Student: Which surface does this antibody Fv cover on its target, a serine/threonine protein kinase or perhaps one domain of it?

Target: MNYQKYGIDPAFVERIKMKMKNPQTKERVKQILEGATKADLQNRPKVAKLLGKISVVLGENLTAVQKNQIIDFVIAQKIDPGNTFHLIKLWGMFR

Starting Fv: VH: EVQLVESGGGLVQPGGSLRLSCAASGFDFDGSISHWVRQAPGKGLEWVAKIDTILDYIYYADSVKGRFTISADTSKNTAYLQMNSLRAEDTAVYYCSRLVYVRDDNIENYWGQGTLVTVSS VL: DIQMTQSPSSLSASVGDRVTITCRASQDVDDSVAWYQQKPGKAPKLLIYSADTLESGVPSRFSGSRSGTDFTLTISSLQPEDFATYYCQQGGGRSHWTFGQGTKVEIK

The predicted pose of the binder on its target:
């Protein structure tokens, strides 16, 4: 998938998808991402802060390399949280 | 073949309640967006509500907020619209619609046939 | 709510004509605008999303564009099956979606 180009491990992605099936975990991640703007998701320090909060919720201890890979991926996607069609396409990348 | 089928419409008095269902068949729509759109007789389209099954964000039009509740049951591949405290201005054909990802970075948008809700004394 | 002001409310055109329909958003909606086609007695059909992205299976004679808060649907060469009502929608906003009033395209 497109995320593998950034060095992100498919096994890690599948582990995250399994954790996100827990409704309480999903709700906590939802709350962290609530209010994030397109500009926020293009700002490396802000993405790093969001990733830090999400990693705690998911119980994932990310290395510095993994953090940079995920941040690079997020920046490259130019995510627009206000665009429903964009979000559907982004979700489909991981199915 | 993918189909969305609305049901639950009918005639109801002001102040009454109805529950609309939107059942999908053909394949499962994991990680989709379900929404309801209504159209009063001879009028344009009006968005009513949406639910994002990715992160469970729910939003309502101001005209229905507090009276209508959207929900989804992914195990039944069905979206619902609970309509309470109905008013004459809620009279419309109600469409359900889904936005889904399909292969090759394509999006598909499916609509049901519509179900008529009439609110009249 | 964000209003979508659609114009014209109706137009008459002949097969082969170039048709242009405009929507103006009351606020900045970025590129989060979709266009739908609806024929009498039928559900709407998505044509364009994210202002200029053509939905799969929609003919290339349909196109969308954006200039600030002004959005345009263009049909480059009108075909008999294109006589319908067209709606714009600000459809990417986090909280509220809204439709324009619609434009009825009729045969001249």
């Amino acid at each position: 998938m497109n995320y593998q180009k950034y060095g992100i491990d498919p096994a890690f992605v599948e582990r995250i998808k399994m954790k996100m099936k827990n409704p309480q975990t999903k709700e906590r991640v939802k709350q962290i991402l609530e209010g994030a703007t397109k500009a926020d998701l293009q700002n490396r320090p802000k993405v790093a802060k969001l990733l830090g909060k999400i990693s705690v919720v998911l119980g994932e201890n990310l290395t510095a390399v993994q953090k940079n890979q995920i941040i690079d991926f997020v920046i490259a996607q130019k995510i627009d949280p206000g665009n429903t069609f964009h979000l559907i396409k982004l979700w489909g990348m991981f199915r | 073949e993918v189909q969305l089928v609305e049901s639950g419409g009918g005639l109801v008095q002001p102040g009454g309640s109805l529950r609309l269902s939107c059942a999908a068949s053909g394949f499962d729509f994991d990680g989709s967006i379900s929404h309801w759109v209504r159209q009063a007789p001879g009028k344009g389209l009006e968005w009513v509500a949406k639910i994002d099954t990715i992160l469970d964000y729910i939003y309502y039009a101001d005209s229905v907020k507090g009276r209508f509740t959207i929900s989804a049951d992914t195990s039944k591949n069905t979206a619902y619209l609970q309509m309470n405290s109905l008013r004459a201005e809620d009279t419309a054909v109600y469409y359900c619609s889904r936005l889904v990802y399909v292969r090759d970075d394509n999006i598909e948008n499916y609509w049901g046939q519509g179900t008529l809700v009439t609110v009249s004394s | 709510d964000i209003q979508m002001t659609q114009s014209p409310s109706s137009l008459s055109a002949s097969v082969g004509d170039r048709v242009t329909i405009t929507c103006r958003a009351s606020q900045d909606v970025d590129d989060s605008v979709a266009w739908y086609q609806q024929k009498p007695g039928k559900a709407p059909k998505l044509l364009i999303y994210s202002a200029d992205t053509l939905e799969s299976g929609v003919p290339s004679r349909f196109s969308g564009s954006r200039s600030g808060t002004d959005f345009t649907l263009t049909i480059s060469s009108l075909q008999p099956e294109d006589f319908a009502t067209y709606y714009c929608q600000q459809g990417g906003g986090r909280s509220h979606w809204t439709f324009g009033q619609g434009t009825k395209v009729e045969i001249k």

Tutor: It covers two helical stretches and adjoining loops, around Lys26 to Ala36 and Asp80 to Arg95. Antibody residues carry VH or VL, numbered sequentially along each chain; unlabelled residues are the target's. All structures and outcomes are model predictions, so experiments might disagree.

Student: What does VH D56E/R103P with VL G92N do?

Tutor: VH Asp56 forms a salt bridge with Lys26, VH Arg103 has no steady partner, and VL Gly92 shares a backbone hydrogen bond with Asn83. The round is a predicted loss. No reliable pose emerges, leaving the cause open.

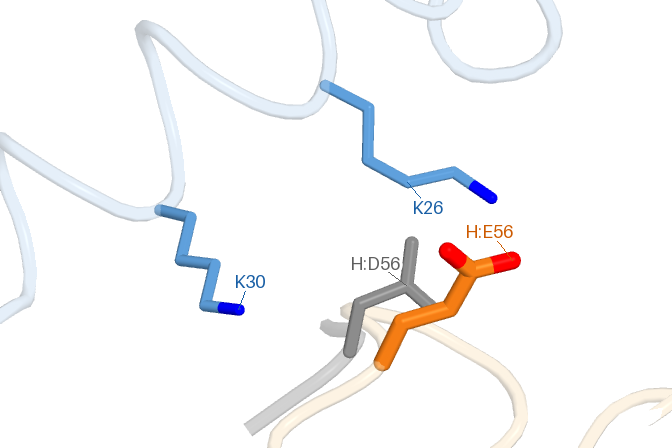
VH D56E beside Lys26 and Lys30, with old side chains gray, new ones orange and target residues blue. Only one of the repeated predictions is pictured each time, with dashes for its possible hydrogen bonds; the description keeps to bonds found in a majority of the models.

Student: And VH D30E/L55F with VL G92Q?

Tutor: VH Asp30 grazes Trp91, VH Leu55 brushes Met20, Lys26, Lys30 and Leu33, and VL Gly92 bonds to Asn83. This scores below the start. Its placement is uncertain, though all three residues grow, so crowding is possible.

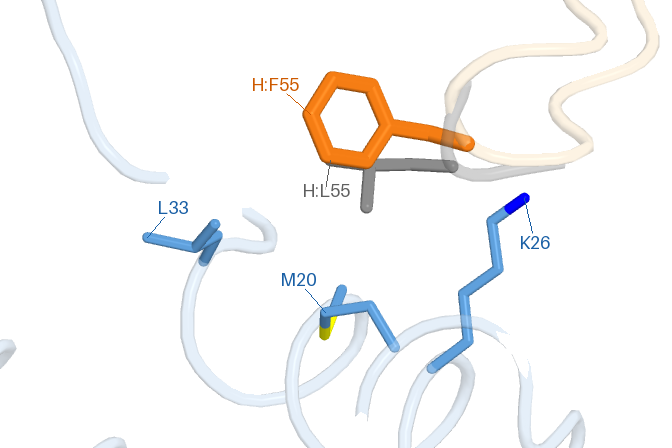
VH L55F with Met20, Lys26 and Leu33.

Student: How about VH G31A/I33G/Y57G?

Tutor: VH Gly31 skims Ile88 and Trp91, VH Ile33 rests on Thr84 and Ile88, and VH Tyr57 lies against Lys30 and Glu34. The set is expected to hurt. The pose is unresolved, but two new glycines plausibly sacrifice packing.

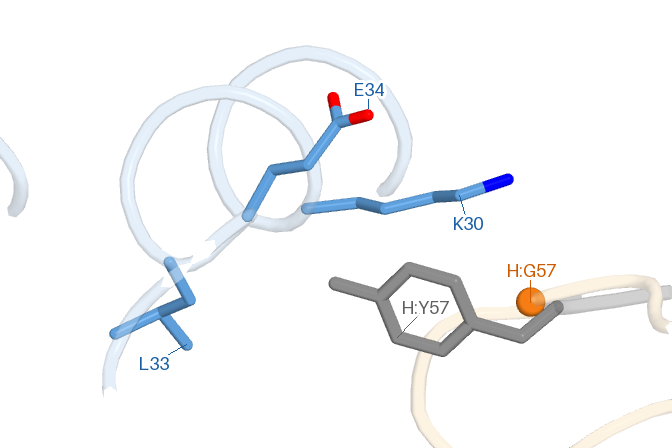
VH Y57G with Lys30, Leu33 and Glu34.

Student: VH D56Y/Y57L with VL S32P?

Tutor: VH Asp56 and VH Tyr57 hold Lys26, Lys30 and Glu34, while VL Ser32 lightly meets Asp80, Gly82 and Asn83. The predicted loss is large, with no dependable pose. Tyrosine cannot keep the salt bridge, and proline may distort its loop.

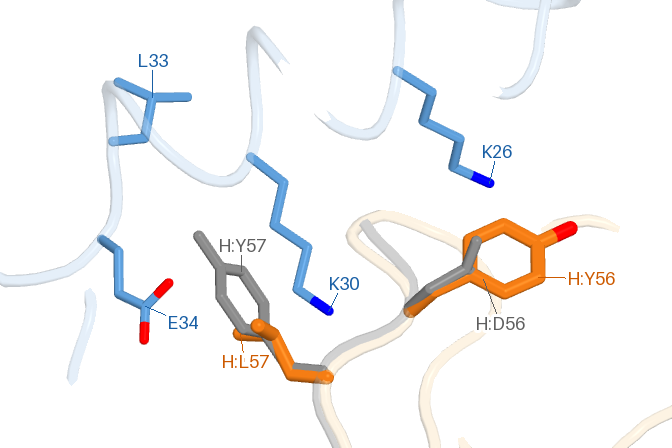
VH D56Y/Y57L overlaid on the starting pose, with Lys26, Lys30 and Glu34.

Student: What about VH I33L/I54Y with VL Y49Q?

Tutor: VH Ile33 contacts Thr84 and Ile88, VH Ile54 Lys26 and Trp91, and VL Tyr49 Phe85 and Lys89. The prediction is about level, so the start stays. VH Tyr54 reaches Leu87, but VH Leu33 loses Ile88 and VL Gln49 loses Lys89, perhaps cancelling out.

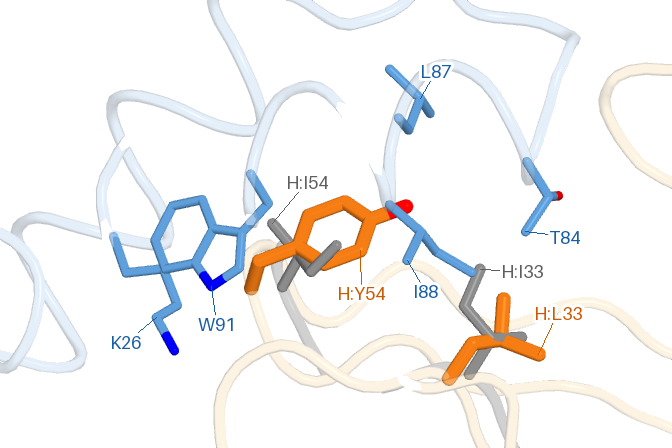
VH I33L/I54Y with Thr84, Leu87, Ile88 and Trp91.

Student: And VH D30M/I107Q?

Tutor: VH Asp30 only grazes Trp91, whereas VH Ile107 nestles against Phe85, Ile88 and Lys89. This scores far below the start. No pose is trustworthy, but polar glutamine probably suits that greasy patch poorly.

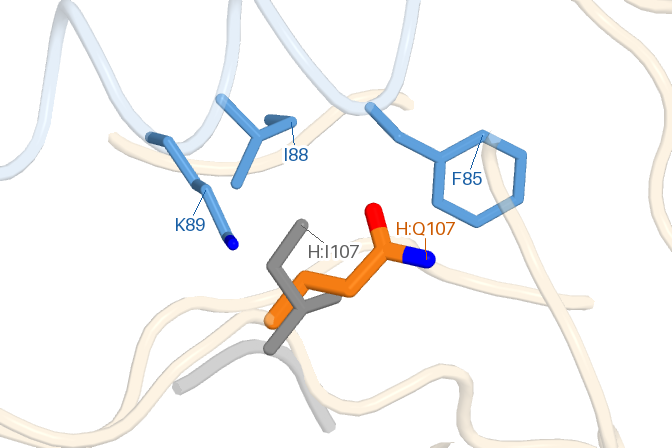
VH I107Q overlaid on the starting pose, with Phe85, Ile88 and Lys89.

Student: VH Y101G with VL G92L?

Tutor: VH Tyr101 lies across Lys89, Gly92 and Arg95, and VL Gly92 bonds to Asn83. The pair is expected to hurt badly. Placement is again uncertain; removing the ring may leave that helix uncovered.

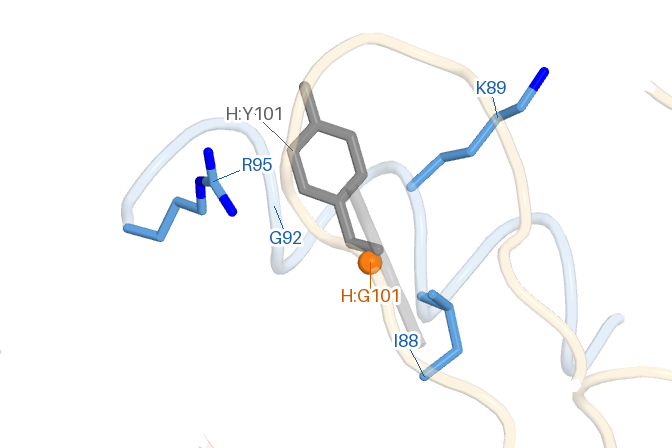
VH Y101G overlaid on the starting pose, with Lys89, Gly92 and Arg95.

Student: What happens with VH L99Y/Y101F and VL R94K?

Tutor: VH Leu99 touches Phe85, VH Tyr101 spans Lys89 to Arg95, and VL Arg94 meets Gly35 and Pro81 while bonding to Ala36's backbone. It is a predicted loss, with no settled pose to explain it.

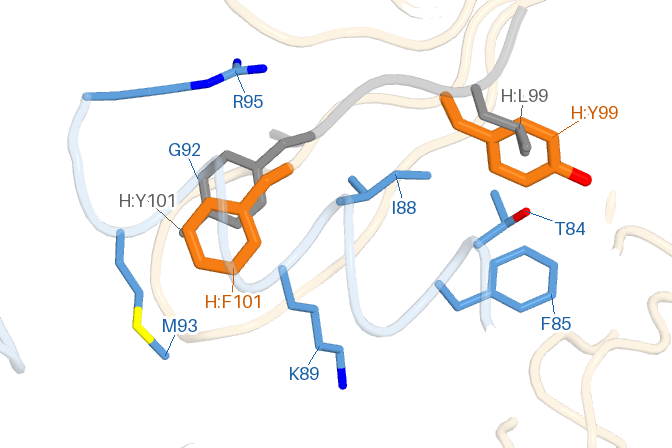
VH L99Y/Y101F with Phe85, Ile88, Lys89 and Arg95.

Student: VH I33Y with VL S50D/G92A?

Tutor: VH Ile33 sits on Thr84 and Ile88; VL Ser50 and VL Gly92 both hydrogen-bond to Asn83. This roughly ties with the start, which stays. VH Tyr33 adds Leu87 and VL Asp50 keeps its bond, but VL Ala92 and VL Asp31 lose theirs to Asn83, possibly an even trade.

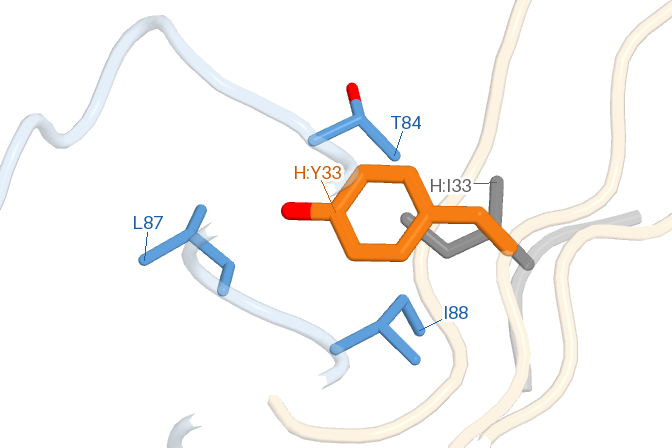
VH I33Y with Thr84, Leu87 and Ile88.

Student: And VL G93F alone?

Tutor: VL Gly93 offers just a backbone hydrogen bond to Gly82. The mutation is a predicted gain and makes the current lead. Phenylalanine keeps that bond, adds one to Thr84, and settles against Gly82, Thr84 and Leu87, likely filling space that glycine leaves empty.

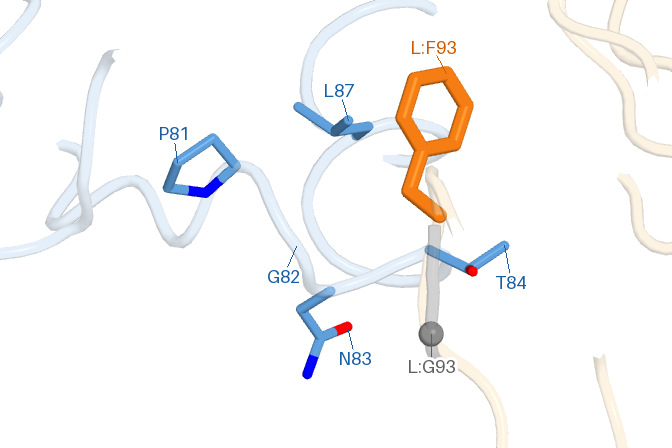
VL G93F with Gly82, Thr84 and Leu87, the old binder overlaid on the new pose.

Student: VH I54R/L99W/Y101L?

Tutor: VH Ile54 now contacts Lys26, Leu87, Ile88 and Trp91, VH Leu99 Phe85 and Ile88, and VH Tyr101 Ile88, Lys89 and Gly92. The trio scores above the current lead and replaces it. VH Arg54 bonds to the backbones of Trp91 and Phe94, despite Lys17's like charge nearby. VH Trp99 and VH Leu101 keep their predecessors' partners, the leucine adding a backbone bond to Arg95. Broader coverage by tryptophan may help, but no mutation is isolated.

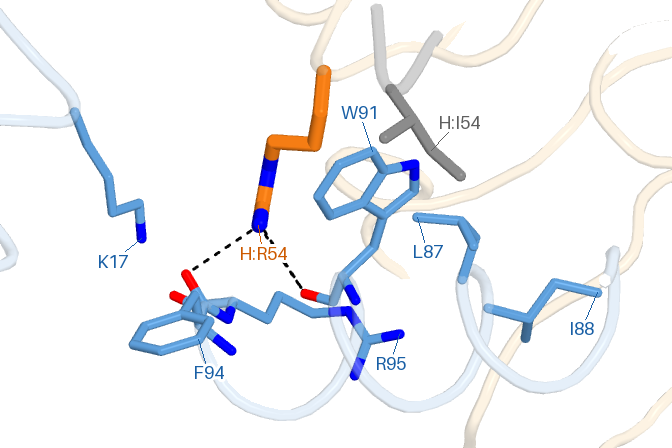
VH I54R with Lys17, Trp91 and Phe94.

Student: How about VH I33L/D105V with VL Y49V?

Tutor: VH Ile33 leans on Ile88, VH Asp105 brushes Lys89, and VL Tyr49 meets Phe85. A large loss is predicted. VH Leu33 gives up Ile88, while both valines keep their partners. That leucine appeared in a level round earlier, so the contacts hardly explain the drop.

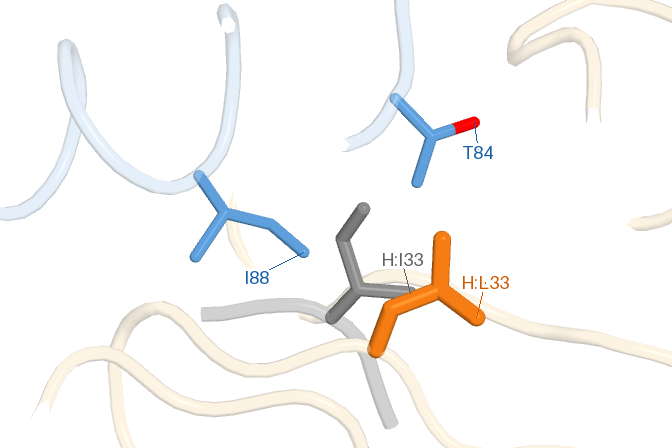
VH I33L with Thr84 and Ile88.

Student: VH R54V with VL D31E/F93Y?

Tutor: VH Arg54 bonds to Trp91 and Phe94, VL Asp31 bonds to Asn83, and VL Phe93 covers Gly82, Thr84 and Leu87. There is little predicted change, and the current lead stands. VH Val54 still touches Trp91 and VL Tyr93 reaches it, perhaps offsetting the hydrogen bonds lost at VH 54 and VL 31.

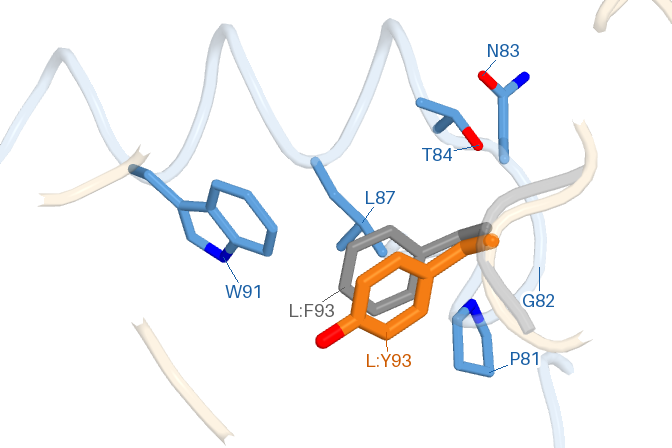
VL F93Y with Gly82, Thr84, Leu87 and Trp91.

Student: VH D56E/Y57F with VL G92L?

Tutor: VH Asp56 pairs with Lys26, VH Tyr57 lies on Lys30 and bonds to Glu34, and VL Gly92 now just skims Gly82 and Thr84. These are expected to help and are carried forward. VH Glu56 keeps the salt bridge, VH Phe57 rests against Lys30 and Glu34, and VL Leu92 stays peripheral. VH Ile33 and VH Asp52 gain Trp91, suggesting a snugger fit. Two of these mutations appeared in losing rounds, so context apparently matters.

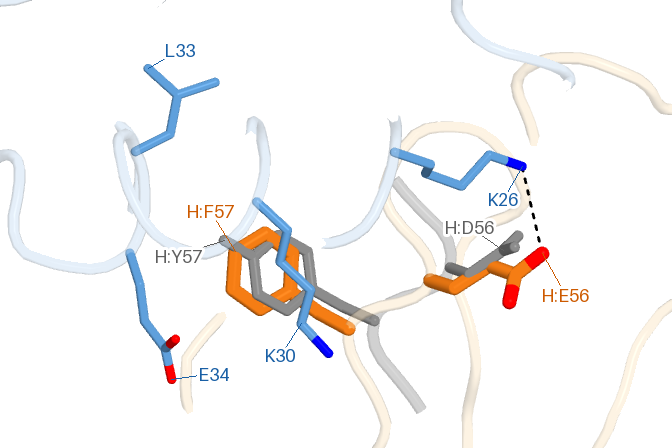
VH D56E/Y57F with Lys26, Lys30 and Glu34.

Student: And VH I33F alone?

Tutor: VH Ile33 touches Ile88 and Trp91. The variant scores far below the current lead. The ring adds Thr84 and Leu87, yet VH Asp28 and VH Asp30 lose backbone bonds to Arg95. Tyrosine was tolerated here in an earlier combination, so perhaps this remodelled interface has less room.

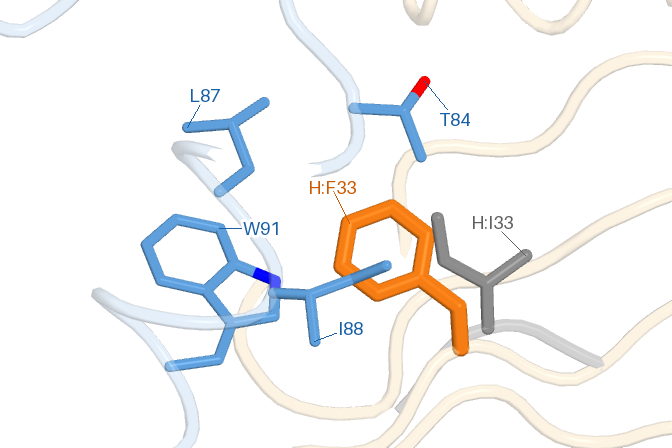
VH I33F with Thr84, Leu87, Ile88 and Trp91.

Student: VH E56N/L101T with VL L92I?

Tutor: VH Glu56 bonds to Lys26 and Lys30, VH Leu101 covers Ile88, Lys89 and Gly92, and VL Leu92 grazes Gly82 and Thr84. The result is a predicted loss. VH Thr101 adds hydrogen bonds to the helix backbone and VL Ile92 changes little, but neutral VH Asn56 forfeits the salt bridge and the Lys30 bond, a plausible cause.

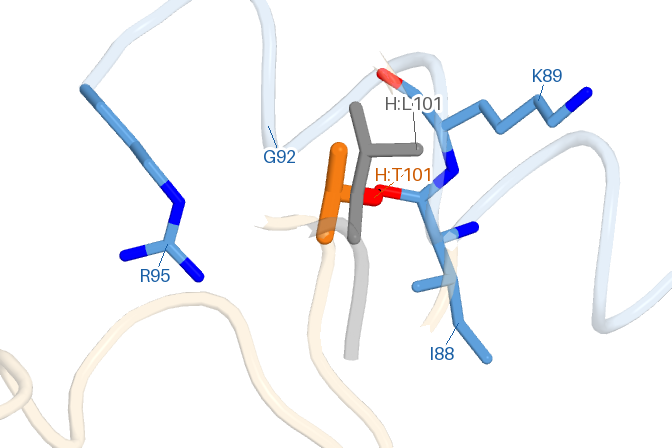
VH L101T with Ile88, Lys89, Gly92 and Arg95.

Student: VH R54V with VL S32V?

Tutor: VH Arg54 lies against Trp91 and bonds to its backbone; VL Ser32 brushes Asn83 and Phe85. The pair brings a predicted gain and becomes the current lead. VH Val54 retains Trp91 contact, VL Val32 presses against Asn83 and Phe85, and VH Leu55 gains Val29. Better nonpolar packing may be responsible, though neither mutation is tested alone.

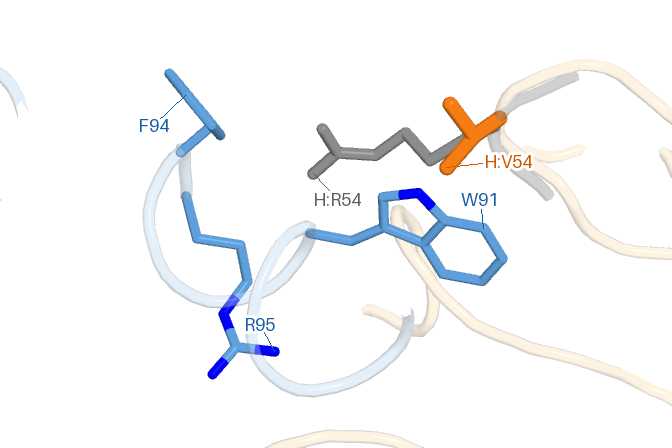
VH R54V with Trp91, Phe94 and Arg95.

Student: Which design is best overall?

Tutor: That one, scoring far above the start with a confidently predicted interface. It carries VH I54V/D56E/Y57F/L99W/Y101L and VL S32V/G92L/G93F.

Final Fv: VH: EVQLVESGGGLVQPGGSLRLSCAASGFDFDGSISHWVRQAPGKGLEWVAKIDTVLEFIYYADSVKGRFTISADTSKNTAYLQMNSLRAEDTAVYYCSRWVLVRDDNIENYWGQGTLVTVSS VL: DIQMTQSPSSLSASVGDRVTITCRASQDVDDVVAWYQQKPGKAPKLLIYSADTLESGVPSRFSGSRSGTDFTLTISSLQPEDFATYYCQQGLFRSHWTFGQGTKVEIK

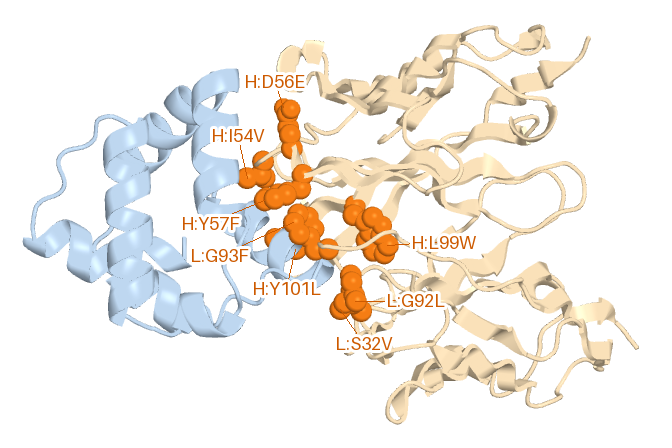
The final complex, target pale blue and binder pale orange, with side chains that differ from the start as orange spheres.

Student: So what does this target want?

Tutor: The predictions favor nonpolar cover from Thr84 to Trp91. Most clearly, that means an aromatic ring at VL 93 against Thr84 and Leu87. Evidence from combinations supports bulky hydrophobes at VH 99 and VH 107 over Phe85 and Ile88, leucine at VH 101, and valines at VH 54 by Trp91 and VL 32 by Phe85. On the other helix, they favor an acid at VH 56 for Lys26 and a ring at VH 57 along Lys30 and Glu34. They argue against losing that acid, cutting packing residues down to glycine, making VH 107 polar, or replacing VH Ile33 with phenylalanine, despite its extra contacts.